Target, a DUF6504 domain-containing protein from candidate-phyla bacteria (possibly a single domain of it): MDKKEKFVSESITPVTGTFDTGAMARGEPGLPAQFVWRETKYSVTKILDKWKESSPCKSGGKEKYVRKHWYKIETKSGEIMNIYFERKSLPRGQRKIRWWLYSIIEE

Starting minibinder, 89 residues: SKKAMIKLIKKMKKKIKSLIKLIKKLSDKYDDELDDIDIFVDELTGDDDDDDDDDDLENFSEAALAYIINFFSVMLFKLSNILKKVLNQ

The predicted pose of the binder on its target:
């Protein structure tokens, strides 16, 4: 039972048209069912866990600012990946990179 | 047609952005929800407020374009309801 987490911290490219628009309509990120990492396309078959990472709210009177939405997923190829959506919008660069592969869990 | 769908998506996107801006001028109560809508419409079209043309939309199938149109319709309805609440407070 010695699973190892390999840290990656690289962006991924969602496959256009595979976003979960139902989740978006509920105010959640639309986890893409397919994405590309290092020129390989991956398909999400299971969401094993999800959680939110918040930071302290400052001015503006809101209690907390959700910064990242995390997803532990299983791919069709069997990889277990921790990916996240970076919610805070910094309008630098035309296509803000919002989806990141944080780590891969190896068996 | 595909060209007609793309034209409609662009028009809806402009309206969505305009409504978000208007509501934010009138109230800060809905900023989180408005920010979500703003982000999601950009993600679906692959555009991040850059001076990009509409070439990205040309790469979508008609089914994908219809999917986007449906989602934008839902967002416009949601924004209209928020605006109504803000104006009736």

The site combines a helical stretch of the target (Thr16, Thr21, Met24, Ala25) with nearby Phe19, the Gly27–Pro29 loop, Trp99, and basic Arg87, Lys96 and Arg98. The binder meets it mainly with helices 2 and 4. All structures and outcomes here come from computation, and none reflects a measured affinity. Each candidate is built on the baseline, the best design so far, and compared with it.

## Candidate 1

Met75Ser is predicted to destabilize the complex. Met75, on binder helix 4, rests against target Ala25, and serine is probably too short and polar to replace that contact. The variant has no reliable pose, and the swap is dropped.

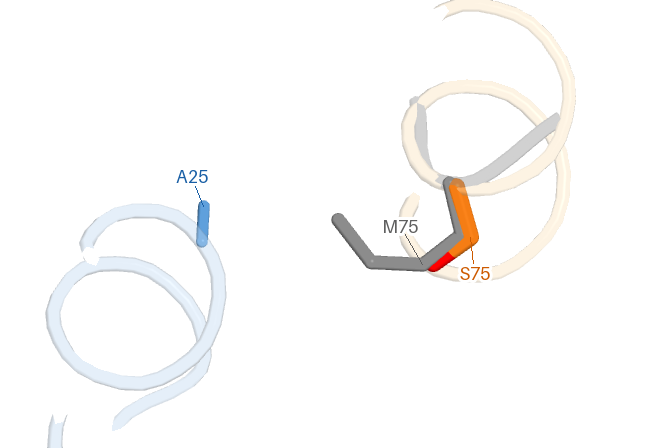
Met75Ser near target Ala25, with the old side chain gray, the new one orange and target residues blue. In every panel, a dashed line is a polar contact in that particular model; some don't hold up in repeat predictions, and the text doesn't count them.

## Candidate 2

Phe71Tyr is also predicted to destabilize the complex. Phe71, on binder helix 4, covers target Thr21, Met24 and Ala25. An added hydroxyl may be hard to bury on this largely nonpolar patch, though the variant's placement is too uncertain to confirm that. Phe71 stays.

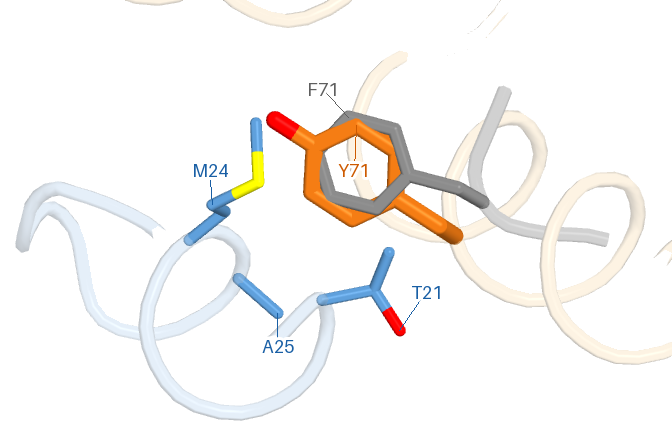
Phe71Tyr with target Thr21, Met24 and Ala25.

## Candidate 3

Leu44Phe + Asp50Ser is predicted to destabilize the complex and is set aside. Binder Leu44, on helix 2, fits against target Phe19, Thr21 and Met24, while binder loop residue Asp50 has no steady partner. Crowding by the larger ring is plausible, but the swaps are not separated and no dependable pose emerges.

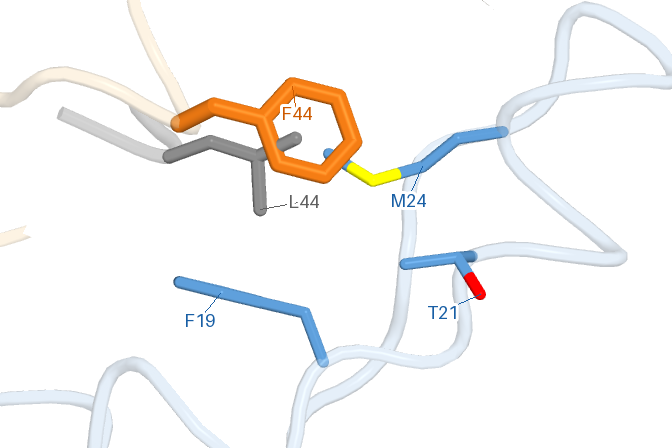
Leu44Phe with target Phe19, Thr21 and Met24.

## Candidate 4

Phe40Tyr is predicted to stabilize the complex and becomes the baseline. On binder helix 2, the ring keeps its packing against target Met24, Gly27, Glu28 and Pro29 and adds a hydrogen bond to the Glu28 backbone. Binder Ile39 also gains contact with target Phe85. The loop's backbone seems to offer a partner that a hydroxyl at binder position 71 may lack.

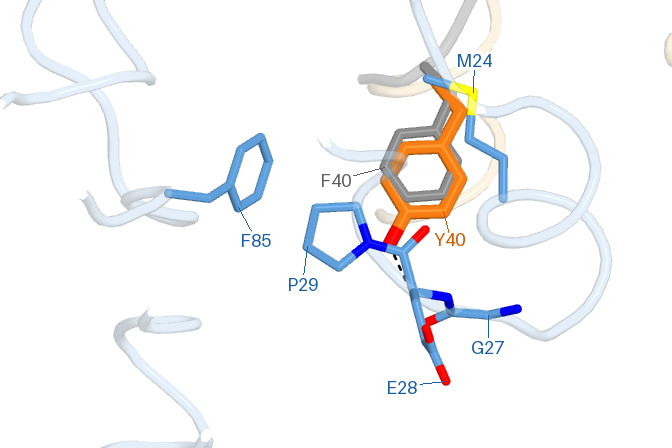
Phe40Tyr with target Met24, Gly27, Glu28, Pro29 and Phe85.

## Candidate 5

Tyr40Asn + Phe60Tyr + Lys78Glu is predicted to destabilize the complex strongly, so the baseline stands. The swaps remove the ring on the target's Gly27–Pro29 loop, alter the side chain on target Thr16, and replace a lysine that hydrogen-bonds to the target's Ala25 backbone. With no trustworthy pose, the damage cannot be divided among them.

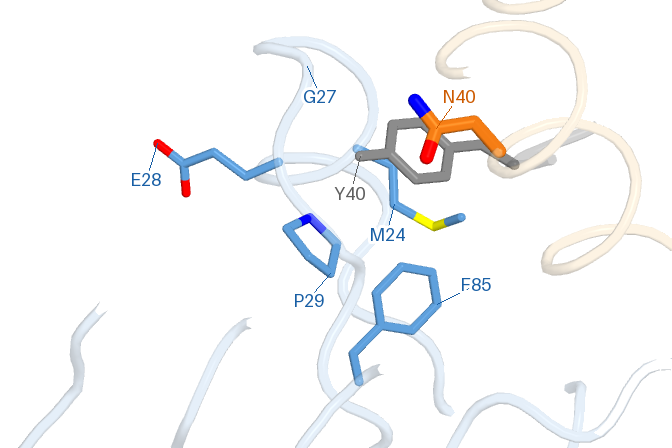
Tyr40Asn with target Met24, Gly27, Glu28, Pro29 and Phe85.

## Candidate 6

Ile37Trp + Glu43Met is predicted to leave stability about unchanged and is not kept. On binder helix 2, Glu43 touches target Phe19 and hydrogen-bonds to Trp99, whereas methionine packs against Phe19, Phe85, Arg98 and Trp99. Binder Trp37 adds a hydrogen bond to the target's Met24 backbone. Elsewhere, binder Asp48 and Tyr67 reach target Arg95 and Gly17 respectively, while binder Ile39 loses target Phe85. Gains and losses may cancel.

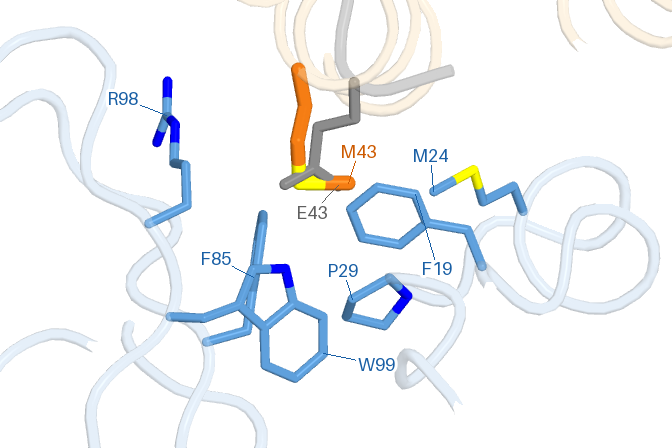
Glu43Met with target Phe19, Phe85, Arg98 and Trp99.

## Candidate 7

Glu43Met + Phe60Leu + Ala64Gln is predicted to stabilize the complex, and all three swaps enter the baseline. Binder Met43 trades the hydrogen bond for packing against target Phe19, Phe85 and Trp99, an aromatic cluster that should suit a flexible nonpolar chain. In the binder loop, Leu60 keeps the contact with target Thr16, and Gln64 on helix 4 grazes target Thr16 and Gly17. Methionine also appears in the neutral candidate 6, so it cannot take sole credit.

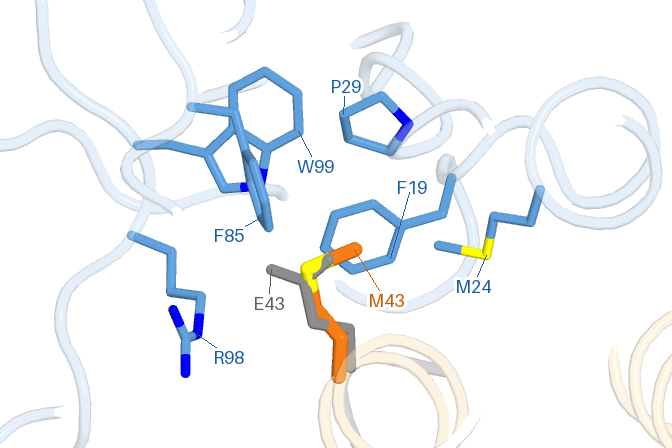
Glu43Met among target Phe19, Met24, Pro29, Phe85, Arg98 and Trp99.

## Candidate 8

With Asp47Ala + Phe71Met, the prediction is a large destabilization, and neither swap is kept. Binder loop residue Asp47 lies against target Arg95 and Lys96 and hydrogen-bonds to the Lys96 backbone. Losing that acid, the flat ring over target Thr21, Met24 and Ala25, or both could be responsible. The variant cannot be placed with confidence.

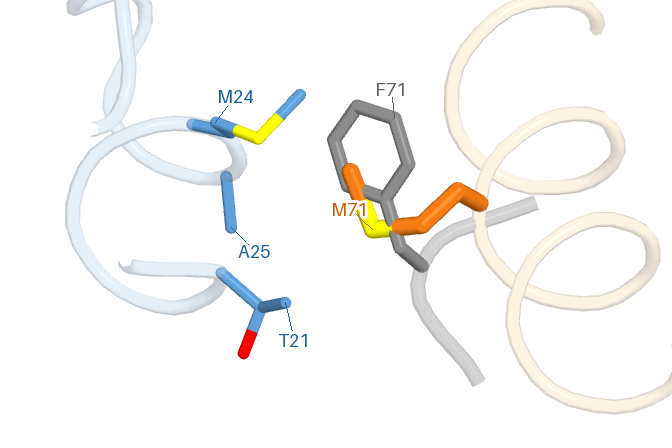
Phe71Met with target Thr21, Met24 and Ala25.

## Candidate 9

Tyr40His + Gly46Ile is predicted to destabilize the complex sharply and is discarded. In this baseline, binder Tyr40 hydrogen-bonds to the backbones of target Gly27 and Glu28, which the shorter histidine may not reach. Gly46 has no steady target contact, but isoleucine could restrict its binder loop. The uncertain pose leaves both ideas open.

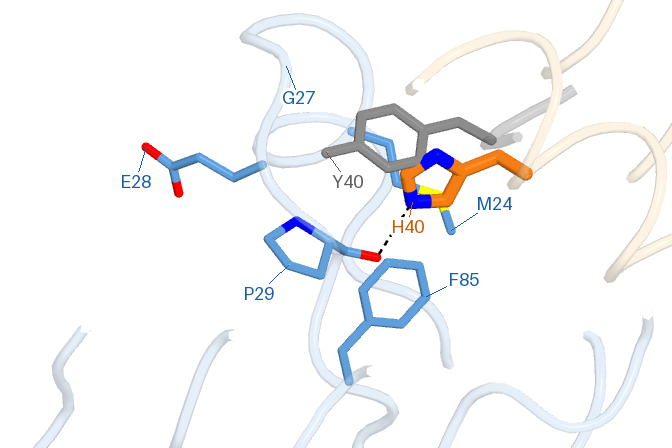
Tyr40His with target Met24, Gly27, Glu28 and Pro29.

## Candidate 10

Asp47Val + Leu60Glu is predicted to destabilize the complex strongly, leaving the baseline as it is. Binder Val47 lets go of target Arg95 and Lys96, and Glu60 only brushes target Thr16, where leucine packs. A backbone hydrogen bond between binder Asp32 and target Arg87 also disappears. Either swap may contribute.

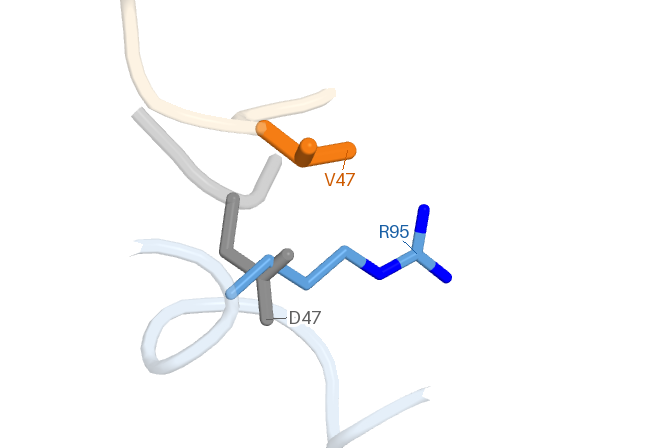
Asp47Val near target Arg95.

## Candidate 11

Asp31Tyr + Asp35Ser is predicted to destabilize the complex and is dropped. On binder helix 2, position 31 has no steady contact in either form, and Ser35 gives up only a glancing touch with target Arg87. Farther away, binder Met75 loses target Ala25, while binder Asp49 gains a salt bridge to target Arg95. The local contacts do not explain the result.

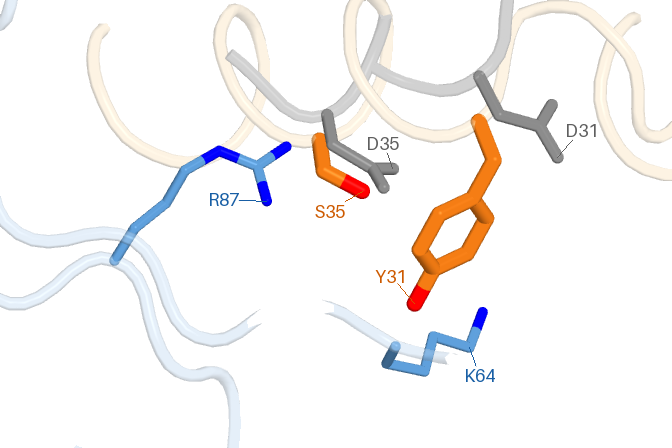
Asp31Tyr + Asp35Ser with target Lys64 and Arg87.

## Candidate 12

For Asp32Ile + Tyr40Pro + Gln64Val, a large destabilization is predicted, and the baseline holds. Proline removes the tyrosine's ring and hydroxyl and may distort binder helix 2. The other swaps alter residues that meet target Arg87, Thr16 and Gly17, so proline need not be the only cause. No reliable pose is found.

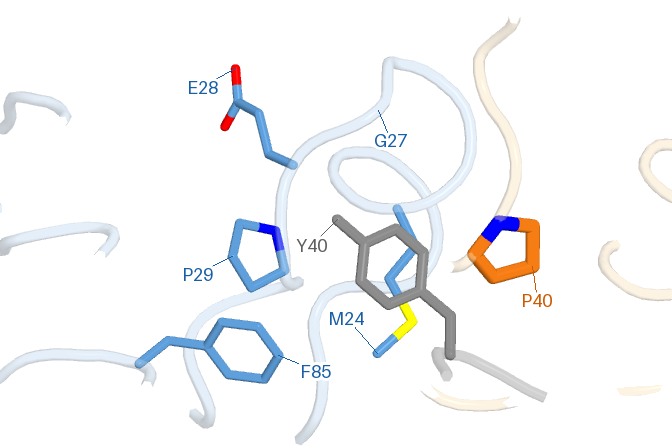
Tyr40Pro with target Met24, Gly27, Glu28 and Pro29.

## Candidate 13

Asp31Ser + Tyr40Asp + Asp56Val is predicted to destabilize the complex greatly and is not carried forward. The binder adopts a different pose. Its Asp40 forms a salt bridge with target Lys52 and a backbone hydrogen bond with Arg26, but loses Met24 and Pro29 and sits near the like-charged Glu28. Binder Val56 lands on target Phe85, while position 31 still lacks a steady contact. Lost packing and repulsion plausibly outweigh the gains.

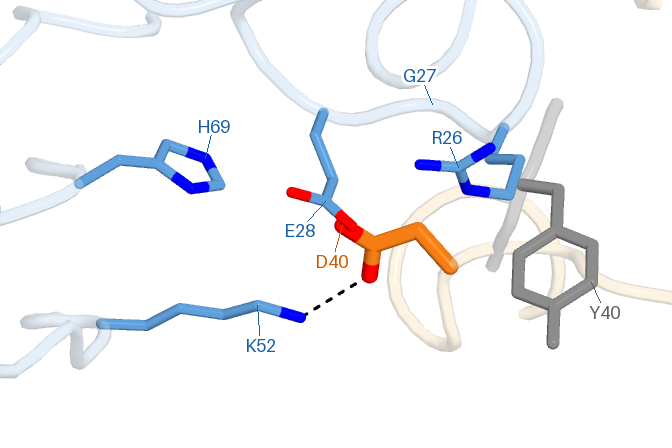
Tyr40Asp with target Arg26, Gly27, Glu28, Lys52 and His69.

## Candidate 14

Gly46Asp + Asp47Tyr is predicted to destabilize the complex strongly and is set aside. Both new loop residues merely skim target Lys96. Position 47's packing and hydrogen bond are gone, as is the bond between binder Asp32 and target Arg87. In this pairing, an acid one position earlier apparently cannot stand in for Asp47.

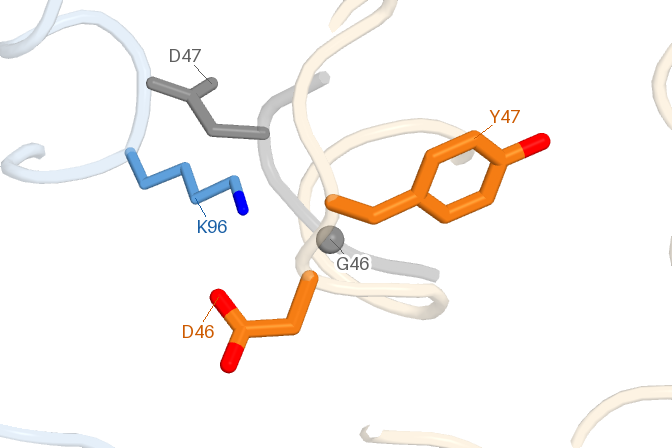
Gly46Asp + Asp47Tyr near target Lys96.

## Candidate 15

Ile39Val + Leu60Tyr is predicted to destabilize the complex severely, so neither swap stays. Valine shortens a helix 2 side chain lying on target Phe85 and Arg98, while tyrosine brings bulk and a hydroxyl toward target Thr16. Either could spoil the fit, but the pose is too uncertain to tell.

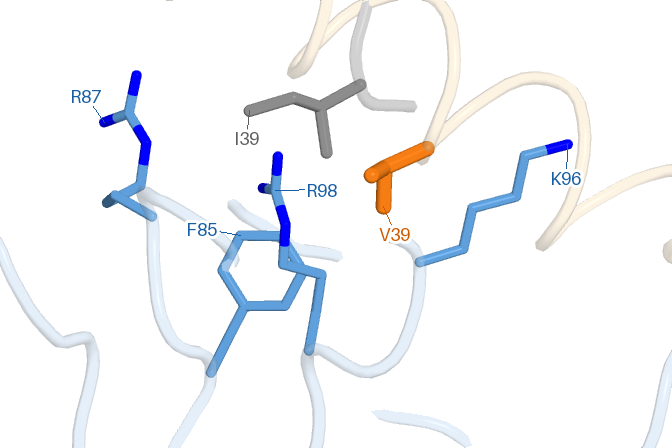
Ile39Val with target Phe85, Arg87, Lys96 and Arg98.

## Candidate 16

Asp56Val + Tyr67Lys is predicted to stabilize the complex, and both swaps are kept. Neither old residue has a steady target contact in the baseline. Val56, on binder helix 3, now packs against target Thr16, and Lys67, on helix 4, lightly touches target Thr21. The new nonpolar contact may help, although no candidate isolates it.

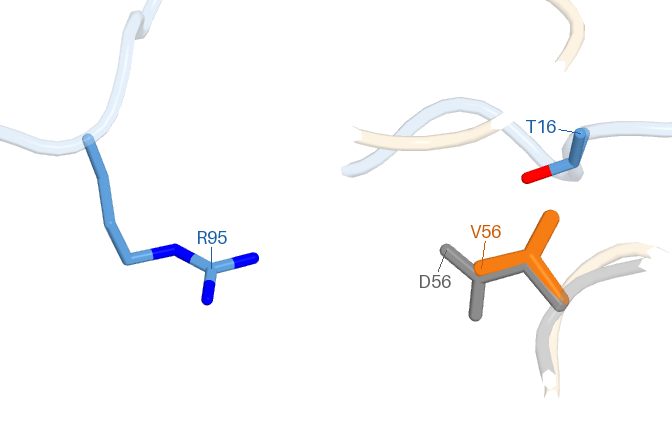
Asp56Val with target Thr16 and Arg95.

## The resulting design

Candidate 16 is the best overall, with a confidently modelled interface and a complex predicted to be far more stable than the starting one. It carries Phe40Tyr + Glu43Met + Asp56Val + Phe60Leu + Ala64Gln + Tyr67Lys.

Its sequence: SKKAMIKLIKKMKKKIKSLIKLIKKLSDKYDDELDDIDIYVDMLTGDDDDDDDDDVLENLSEAQLAKIINFFSVMLFKLSNILKKVLNQ

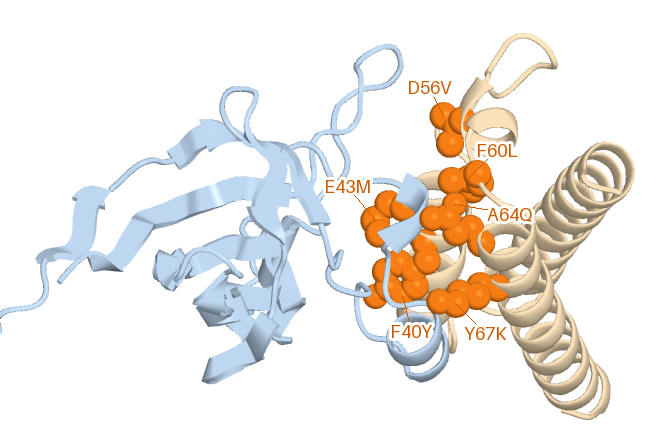
The whole final complex, with the target pale blue, the binder pale orange and side chains that differ from the start as orange spheres.

## What the target wants

The predictions favor tyrosine at binder position 40, packed on target Met24 and the Gly27–Pro29 loop and hydrogen-bonded to that loop's backbone. It is the only gain traced to a single swap. Around it they favor nonpolar binder residues: Ile39 on target Phe85 and Arg98, Met43 in the aromatic cluster, and Leu44, Phe71 and Met75 along target Thr21, Met24 and Ala25. At the edges, binder Val56 and Gln64 meet target Thr16 and Gly17, while binder Asp32 and Asp36 engage target Arg87.

The predictions disfavor tyrosine at binder position 71 and serine at 75. On the weaker evidence of combined swaps, they also disfavor replacing Tyr40, shortening Ile39, enlarging Leu44, methionine at 71, and tyrosine or glutamate at 60. The same kind of evidence favors keeping Asp47, although its contacts with the target's basic loop are not among the steady ones in the final model.